Side-chain replacements in a nanobody directed at a DUF721 protein

The target was a DUF721 domain-containing protein from Chlamydiia.

Target sequence: MKRIPKSYDGNKPTSRQLKDLLPEIMTKINGKIDESPIEVLEAWAQIVGPKISKMARAVSFESGVLKVKVENSTLYSLLTLHEKERLLGEMRKQFPKVKIRNILFRIG

Starting nanobody, numbered sequentially along the chain: QVQLVESGGGLVRTGGSLRLSCAASGSMSSGDVWKWYRQAPGLQREWIATIHNQEIILYASSVEGRFTGSRENEETVYLYLNNLEPEDTAVYYCEVYVRSTGQNYWGQGTQVTVSS

Structure prediction before any mutation:
């Protein structure tokens, strides 16, 4: 369903592009991309707040695992031992159609 | 072994402020982890803040920027509630995880009512 629109619309690249013709792709995309790595990463920062997100940054979401780089060992221990289950629950609540398996914290 | 008492709740108008406190009896340490929750009528209890120390405090997005937690000693935490809205009306509870016992303790709660 593809043609190259040389028209420089600017903002409507997908208005008719895929809505009716790629339901299988859109379903897969909705399961993985519409609630995709970018949205999952942004949700992390919203959930922990701006101060904590500077010290514990979400860096990737691959194969259901959210990787978070943590600046210091005290925060690492707090997140790993006391917050992980709540945070994972909140992420899953916001993204019920995305398979979020785990949050992996690493110092660095 | 540890008992928690919340205080500082009350009735305020929209836009008002309150300071809640949670005081523990028993042996506390700097490694203990304190949390604030609230429960509005008919709803499930909602986590609102986790306080480890003055530099490591997490907030729920619904209160970020308006509420401030503080831990200035080992037996007491505060929650400063600013720019209160009617939706903040709830019973506020504190919880502490005490490292030495490995257990969580809860207070009985303090009522906050925000009138429009």
């Amino acid at each position: 369903m593809k043609r190259i629109p040389k028209s420089y619309d600017g903002n409507k690249p997908t208005s008719r592009q895929l809505k009716d013709l790629l339901p299988e792709i859109m379903t897969k995309i909705n399961g993985k991309i519409d609630e995709s790595p970018i949205e999952v990463l942004e949700a992390w920062a919203q959930i922990v707040g701006p101060k904590i997100s500077k010290m514990a940054r979400a860096v990737s979401f691959e194969s259901g695992v959210l990787k978070v780089k943590v600046e210091n060992s005290t925060l690492y221990s707090l997140l790993t031992l006391h917050e992980k289950e709540r945070l994972l629950g909140e992420m899953r609540k916001q993204f019920p159609k995305v398979k979020i398996r785990n949050i992996l914290f690493r110092i660095g | 072994q540890v008992q928690l008492v919340e205080s500082g709740g009350g009735l305020v108008r929209t836009g008002g402020s309150l300071r809640l406190s949670c005081a523990a009896s028993g042996s506390m340490s700097s490694g203990d982890v304190w949390k604030w929750y609230r429960q509005a009528p008919g709803l499930q209890r909602e986590w609102i803040a986790t306080i480890h120390n003055q530099e490591i405090i997490l907030y729920a997005s619904s209160v970020e920027g308006r509420f401030t937690g503080s831990r200035e000693n080992e037996e007491t935490v505060y929650l400063y509630l600013n720019n209160l809205e009617p939706e903040d009306t709830a019973v506020y509870y504190c919880e502490v995880y005490v490292r030495s016992t490995g257990q969580n303790y809860w207070g009985q709660g303090t009522q906050v009512t925000v009138s429009s």

All structures and outcomes described here were predicted computationally, and none was tested by experiment.

Step 1. The nanobody replacement Arg99Asp, in CDR3, was predicted to improve binding. Neither arginine nor aspartate made a lasting contact with the target, so the contacts did not explain the benefit of reversing this charge. The variant became the parent sequence, which was superseded only when a later variant outperformed it.

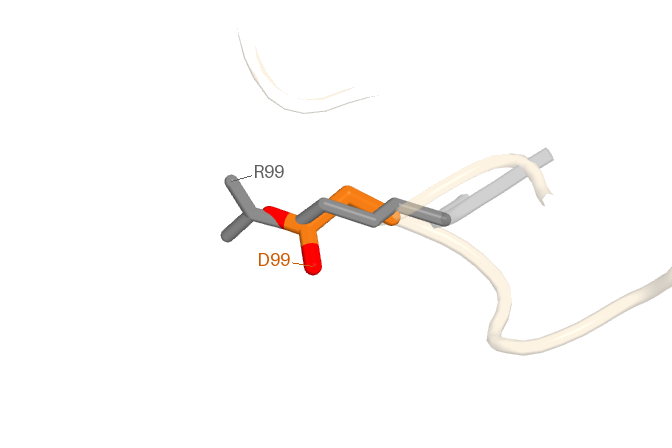
Arg99Asp, with the old side chain in gray and the new in orange; target residues, blue in close-ups, are too distant to appear here. Throughout, dashed lines are the polar contacts of just the one model drawn; some don't hold up in repeat predictions, and the text doesn't count them.

Step 2. Gly31Asp/Val33Pro, in CDR1, made binding much less likely, by the model. Gly31 had no stable partner, but Val33 had rested against target Leu78 and His82. The variant could not be placed reliably on the target. Both replacements restrict the backbone and may have distorted the loop.

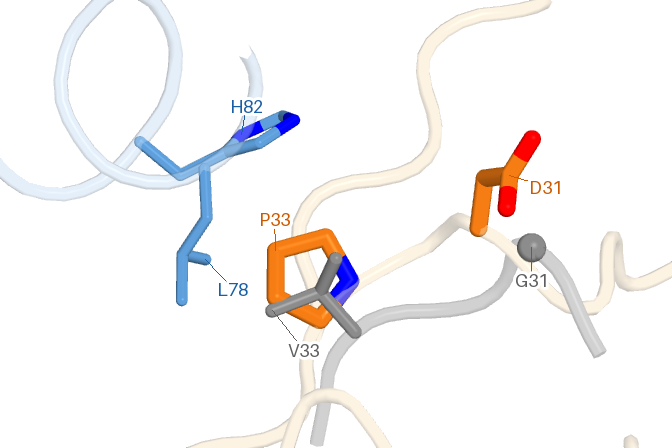
Gly31Asp/Val33Pro, with target Leu78 and His82.

Step 3. With Gln54Asp, in CDR2, predicted affinity decreased sharply. Gln54 had only grazed target Lys51, and aspartate kept no consistent contact. Nearby, nanobody His52 lost its contact with target Thr74, suggesting that the shorter, charged side chain had unsettled the surrounding loop.

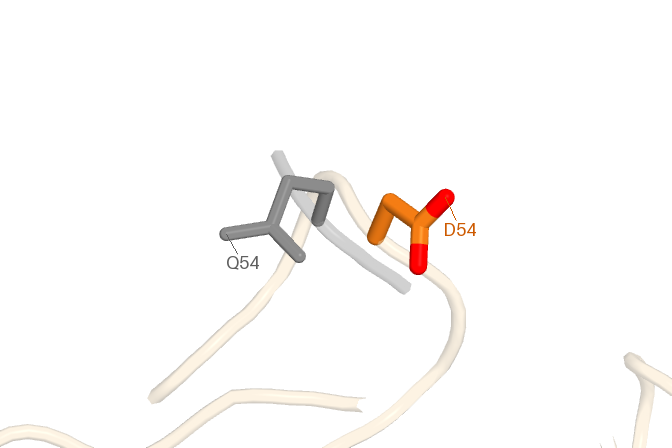
Gln54Asp, with no target residue near enough to be drawn.

Step 4. Ile56Gly/Tyr59Phe/Tyr97Ile was strongly disfavored by the calculation. In the parent sequence, CDR2 residue Ile56 lay against target Met55, Thr74 and Leu75, and Tyr59 brushed target Ile47, while Tyr97 of CDR3 met target His82. No dependable binding arrangement emerged for the variant. Removing a hydrophobic side chain at 56 and an aromatic ring at 97 could each have been costly.

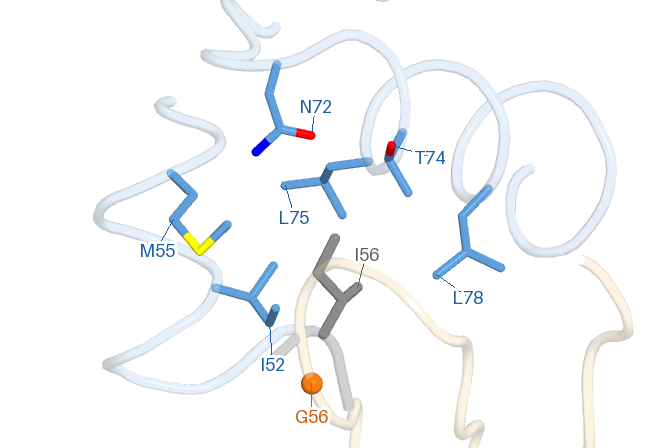
Ile56Gly, overlaid on the parent pose, with target residues including Met55, Thr74 and Leu75.

Step 5. The Ile56Leu/Leu58Ile/Tyr97Leu variant was predicted to bind far worse. Besides the contacts of Ile56 and Tyr97, these replacements involved that of CDR2 residue Leu58 with target Ile52. All the new side chains were hydrophobic, yet the nanobody's position became uncertain, which suggested that shape mattered as well as nonpolar character.

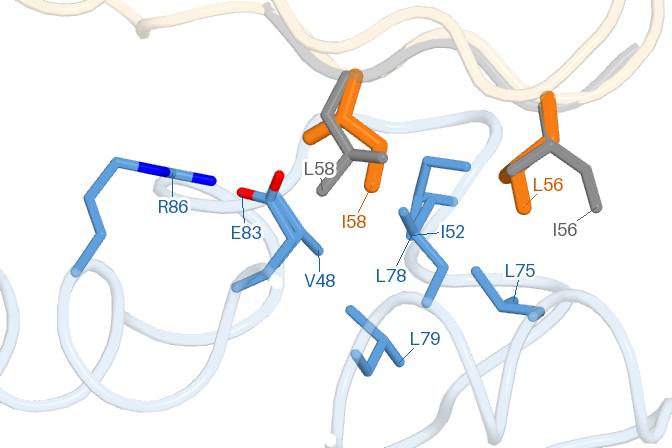
Ile56Leu/Leu58Ile, overlaid on the parent pose, with target residues including Ile52, Leu75 and Leu78.

Step 6. Lys35Gln/Ile56Val/Tyr59Trp was predicted to destabilize the complex severely. Lys35, in CDR1, had formed a salt bridge with target Glu83 and a hydrogen bond to the backbone of target His82. Neutral glutamine cannot form that salt bridge, while valine shortened the side chain at 56 and tryptophan added bulk at 59. The model found no convincing complex, and the three effects could not be separated.

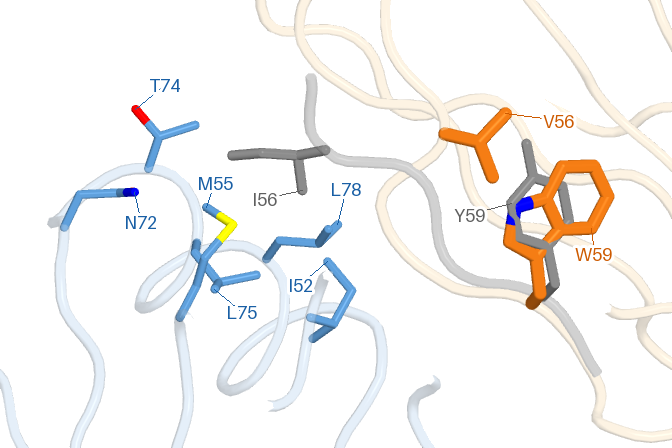
Ile56Val/Tyr59Trp, overlaid on the parent pose, near target Ile52, Met55, Thr74 and Leu75.

Step 7. Trp34Phe, in CDR1, greatly decreased predicted affinity. Trp34 had no persistent contact with the target, yet its replacement left the binding mode unresolved. The large ring may have supported the nanobody's own fold, positioning its neighbors Val33 and Lys35.

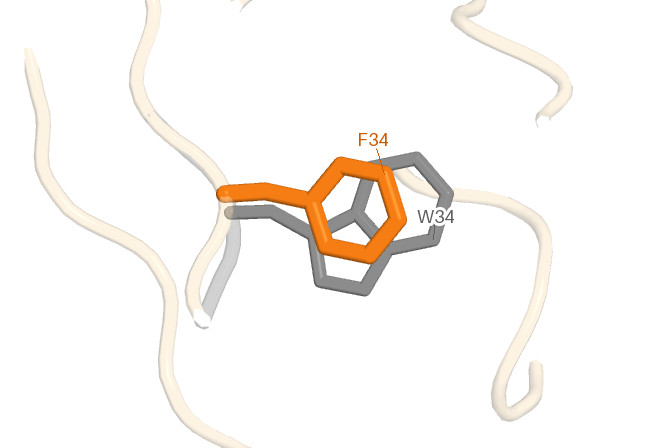
Trp34Phe, with no target residue within drawing distance.

Step 8. Val33Pro, made alone, was heavily disfavored by the calculation. Valine had contacted target Leu78 and His82, whereas the proline variant had no reliable placement. This replacement was therefore sufficient for a loss like that in step 2, perhaps because the rigid ring fitted poorly among the surrounding residues of this parent sequence.

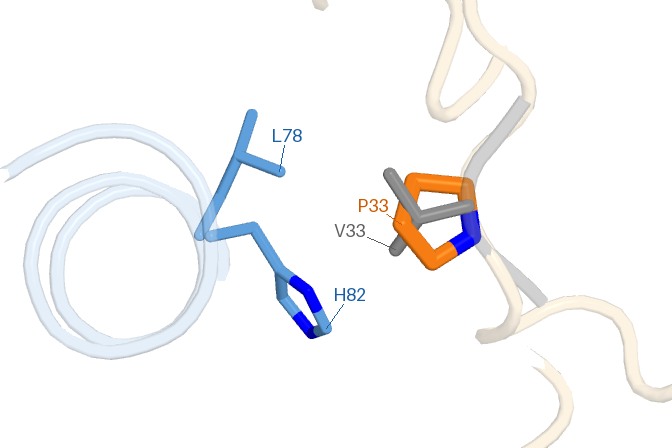
Val33Pro, overlaid on the parent pose, with target Leu78 and His82.

Step 9. By the model, the Lys35Gln/Leu58Val variant was far less likely to bind. It lacked the charge that had paired with target Glu83 and offered a shorter side chain where Leu58 had reached target Ile52. Either loss might have explained why no well-defined complex was obtained.

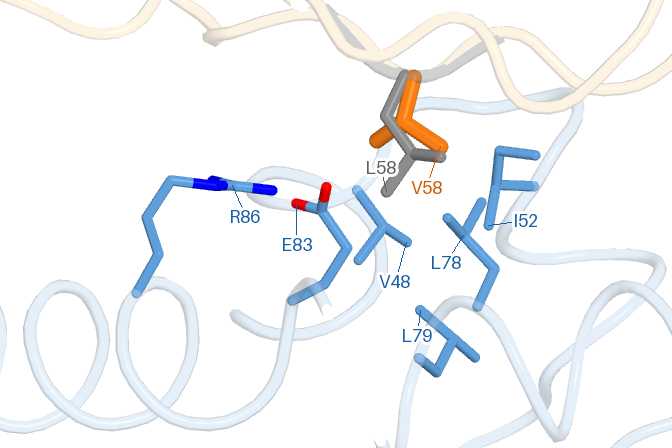
Leu58Val, overlaid on the parent pose, with target residues including Val48, Ile52 and Leu78.

Step 10. Gly31Lys/Gln54Glu was predicted to bind worse. Nanobody position 31 remained without a stable partner, and Glu54 touched target Lys51 only lightly, as glutamine had. The added negative charge thus gained no salt bridge, but the contacts gave no clear reason for the decline.

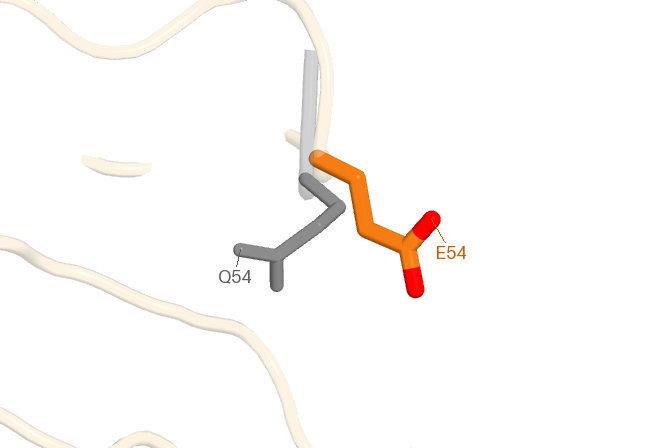
Gln54Glu, with no target residue close enough to show.

Step 11. Predicted affinity fell steeply with Thr50Ile/Glu55Leu/Ile57Val, all in CDR2. Thr50 had lain against target Leu78 and Glu83 and hydrogen-bonded to the latter. The backbone of Glu55 had hydrogen-bonded to target Lys51, and Ile57 had skimmed target Ile52. The variant's orientation was uncertain. Losing the threonine hydroxyl beside a charged carboxylate was one plausible cause.

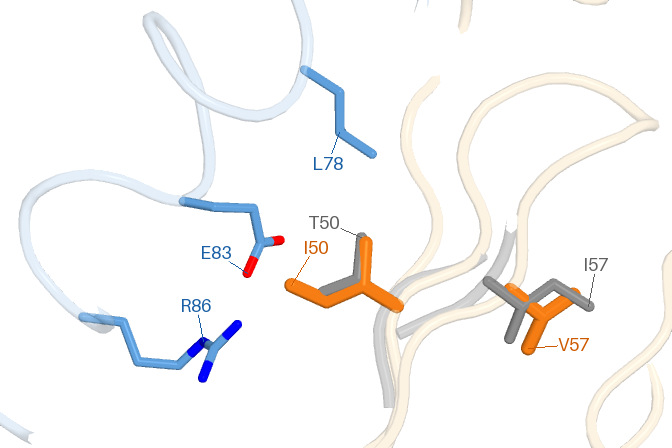
Thr50Ile/Ile57Val, overlaid on the parent pose, with target Leu78, Glu83 and Arg86.

Step 12. Val33Pro/His52Ala/Glu55Asp was predicted to stabilize the complex. Pro33 kept valine's contacts with target Leu78 and His82. In CDR2, Ala52 retained target Leu78 but gave up Thr74, and Asp55 preserved the backbone hydrogen bond to target Lys51. Since proline alone had been strongly disfavored, its effect evidently depended on one or both accompanying replacements. The small alanine may have made room for it, as both residues met target Leu78, although no variant isolated this. All three replacements joined Asp99 in the parent sequence.

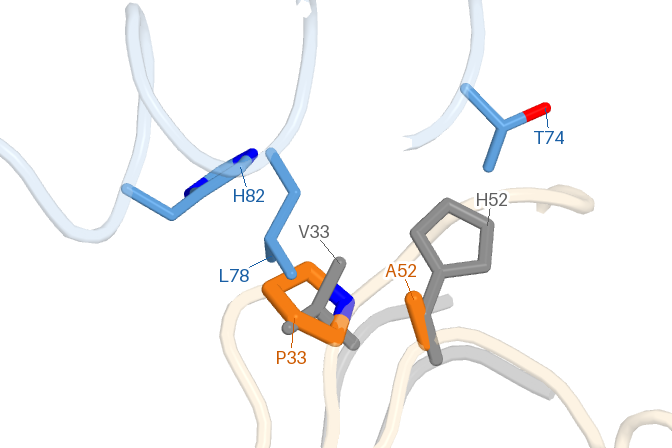
Val33Pro/His52Ala, with target Thr74, Leu78 and His82.

Step 13. The calculation strongly disfavored Pro33Thr/Ile56Glu. Pro33 had sat against target Leu78 and His82, and Ile56 against target Thr74 and Leu75, but the variant gave no trustworthy arrangement. Both replacements brought polar groups to largely nonpolar contacts, where burying a glutamate would probably be especially costly.

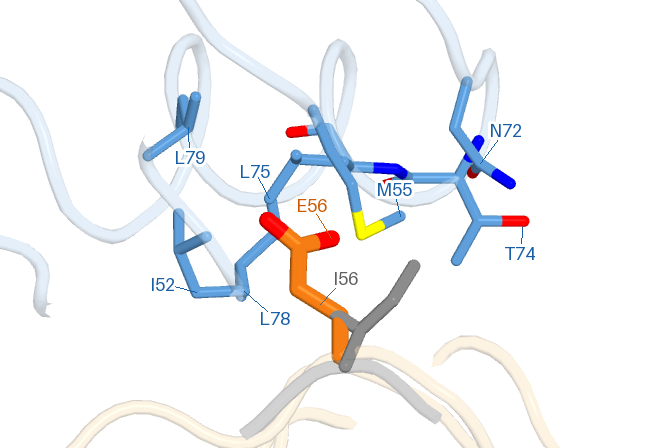
Ile56Glu, overlaid on the parent pose, with target residues including Met55, Thr74 and Leu75.

Step 14. Asp55Trp/Ile56Asn was predicted to bind much worse. A bulky ring replaced the residue whose backbone bonded to target Lys51, and a polar amide replaced the isoleucine beside target Thr74 and Leu75. The model could not settle on a complex, consistent with a need for hydrophobicity at nanobody position 56, though tryptophan may have contributed.

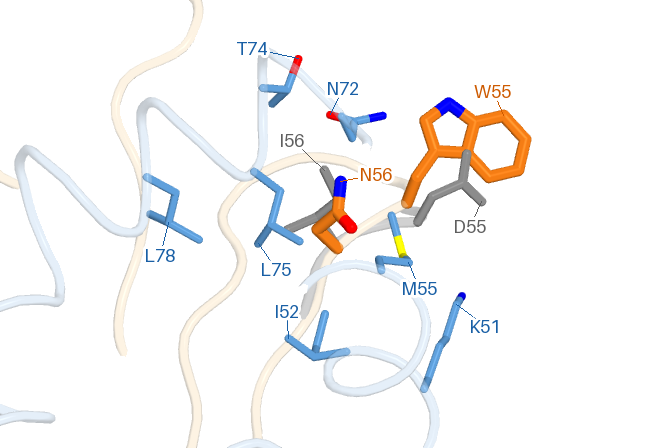
Asp55Trp/Ile56Asn, overlaid on the parent pose, near target Lys51, Met55, Thr74 and Leu75.

Step 15. With Asp55Val/Leu58Ile, the complex was predicted to be greatly destabilized. Ile58 kept the contact with target Ile52 and added target Leu78, but Val55 lost the hydrogen bond to target Lys51. Because that bond came from the nanobody backbone, valine may have acted by changing the loop's conformation. The added hydrophobic contact did not rescue the variant.

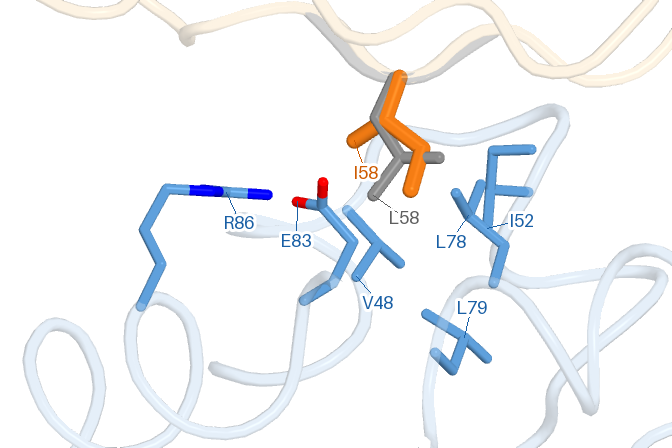
Leu58Ile, with the parent nanobody overlaid on the new pose, near target residues including Ile52 and Leu78.

Step 16. Asp32Ser/Gln54Asp increased predicted affinity. In CDR1, Ser32 made a glancing contact with target His82 that aspartate had lacked, while Asp54, like glutamine, only brushed target Lys51. Such small differences hardly explained the gain. Gln54Asp had been strongly disfavored in step 3, but the His52 contact it disrupted there was already gone. The altered background, Ser32 or both may have accounted for the reversal. Both replacements were retained.

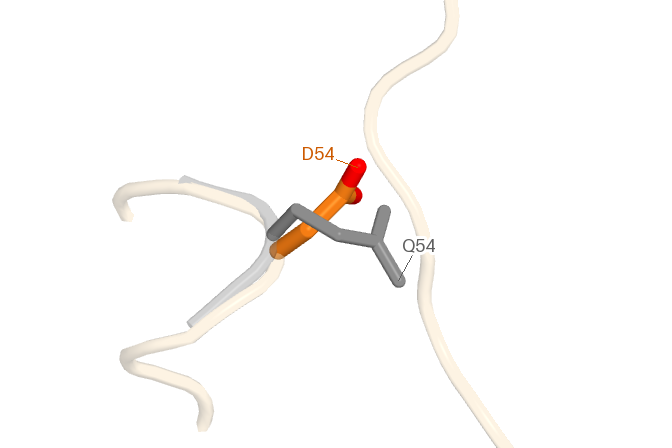
Gln54Asp, with no target residue lying close enough to appear.

The best design overall carried Asp32Ser/Val33Pro/His52Ala/Gln54Asp/Glu55Asp/Arg99Asp. It was predicted to bind far better than the starting nanobody, and its interface was modelled with confidence.

Final sequence: QVQLVESGGGLVRTGGSLRLSCAASGSMSSGSPWKWYRQAPGLQREWIATIANDDIILYASSVEGRFTGSRENEETVYLYLNNLEPEDTAVYYCEVYVDSTGQNYWGQGTQVTVSS

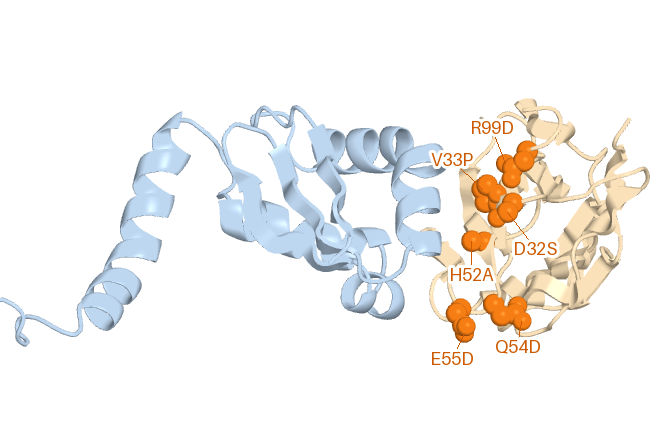
The whole final complex, with the target in pale blue, the nanobody in pale orange and side chains that differ from the start as orange spheres.

The predictions favored a binder that covered the target's helices with closely fitting nonpolar groups. Nanobody Ile56 met target Met55, Thr74 and Leu75, Leu58 met target Ile52, and Pro33 met target Leu78 and His82. The aromatic rings of nanobody Tyr97 and framework Trp47 lay against target His82 and Arg86, respectively. Target Glu83 was matched by a positive charge from Lys35 and a hydroxyl from Thr50.

Every variant that altered nanobody Lys35, Thr50, Ile56, Leu58 or Tyr97, or put a hydrophobic residue at 55, was strongly disfavored, although each carried more than one replacement. Trp34Phe was strongly disfavored on its own. The calculations thus favored preserving these side chains, keeping an acidic residue at 55 and adjusting the loops around them. Pro33 and Asp54 were favored only in designs that also had Ala52 and Asp55, with Ser32 accompanying Asp54, and the predictions argued against introducing either in isolation.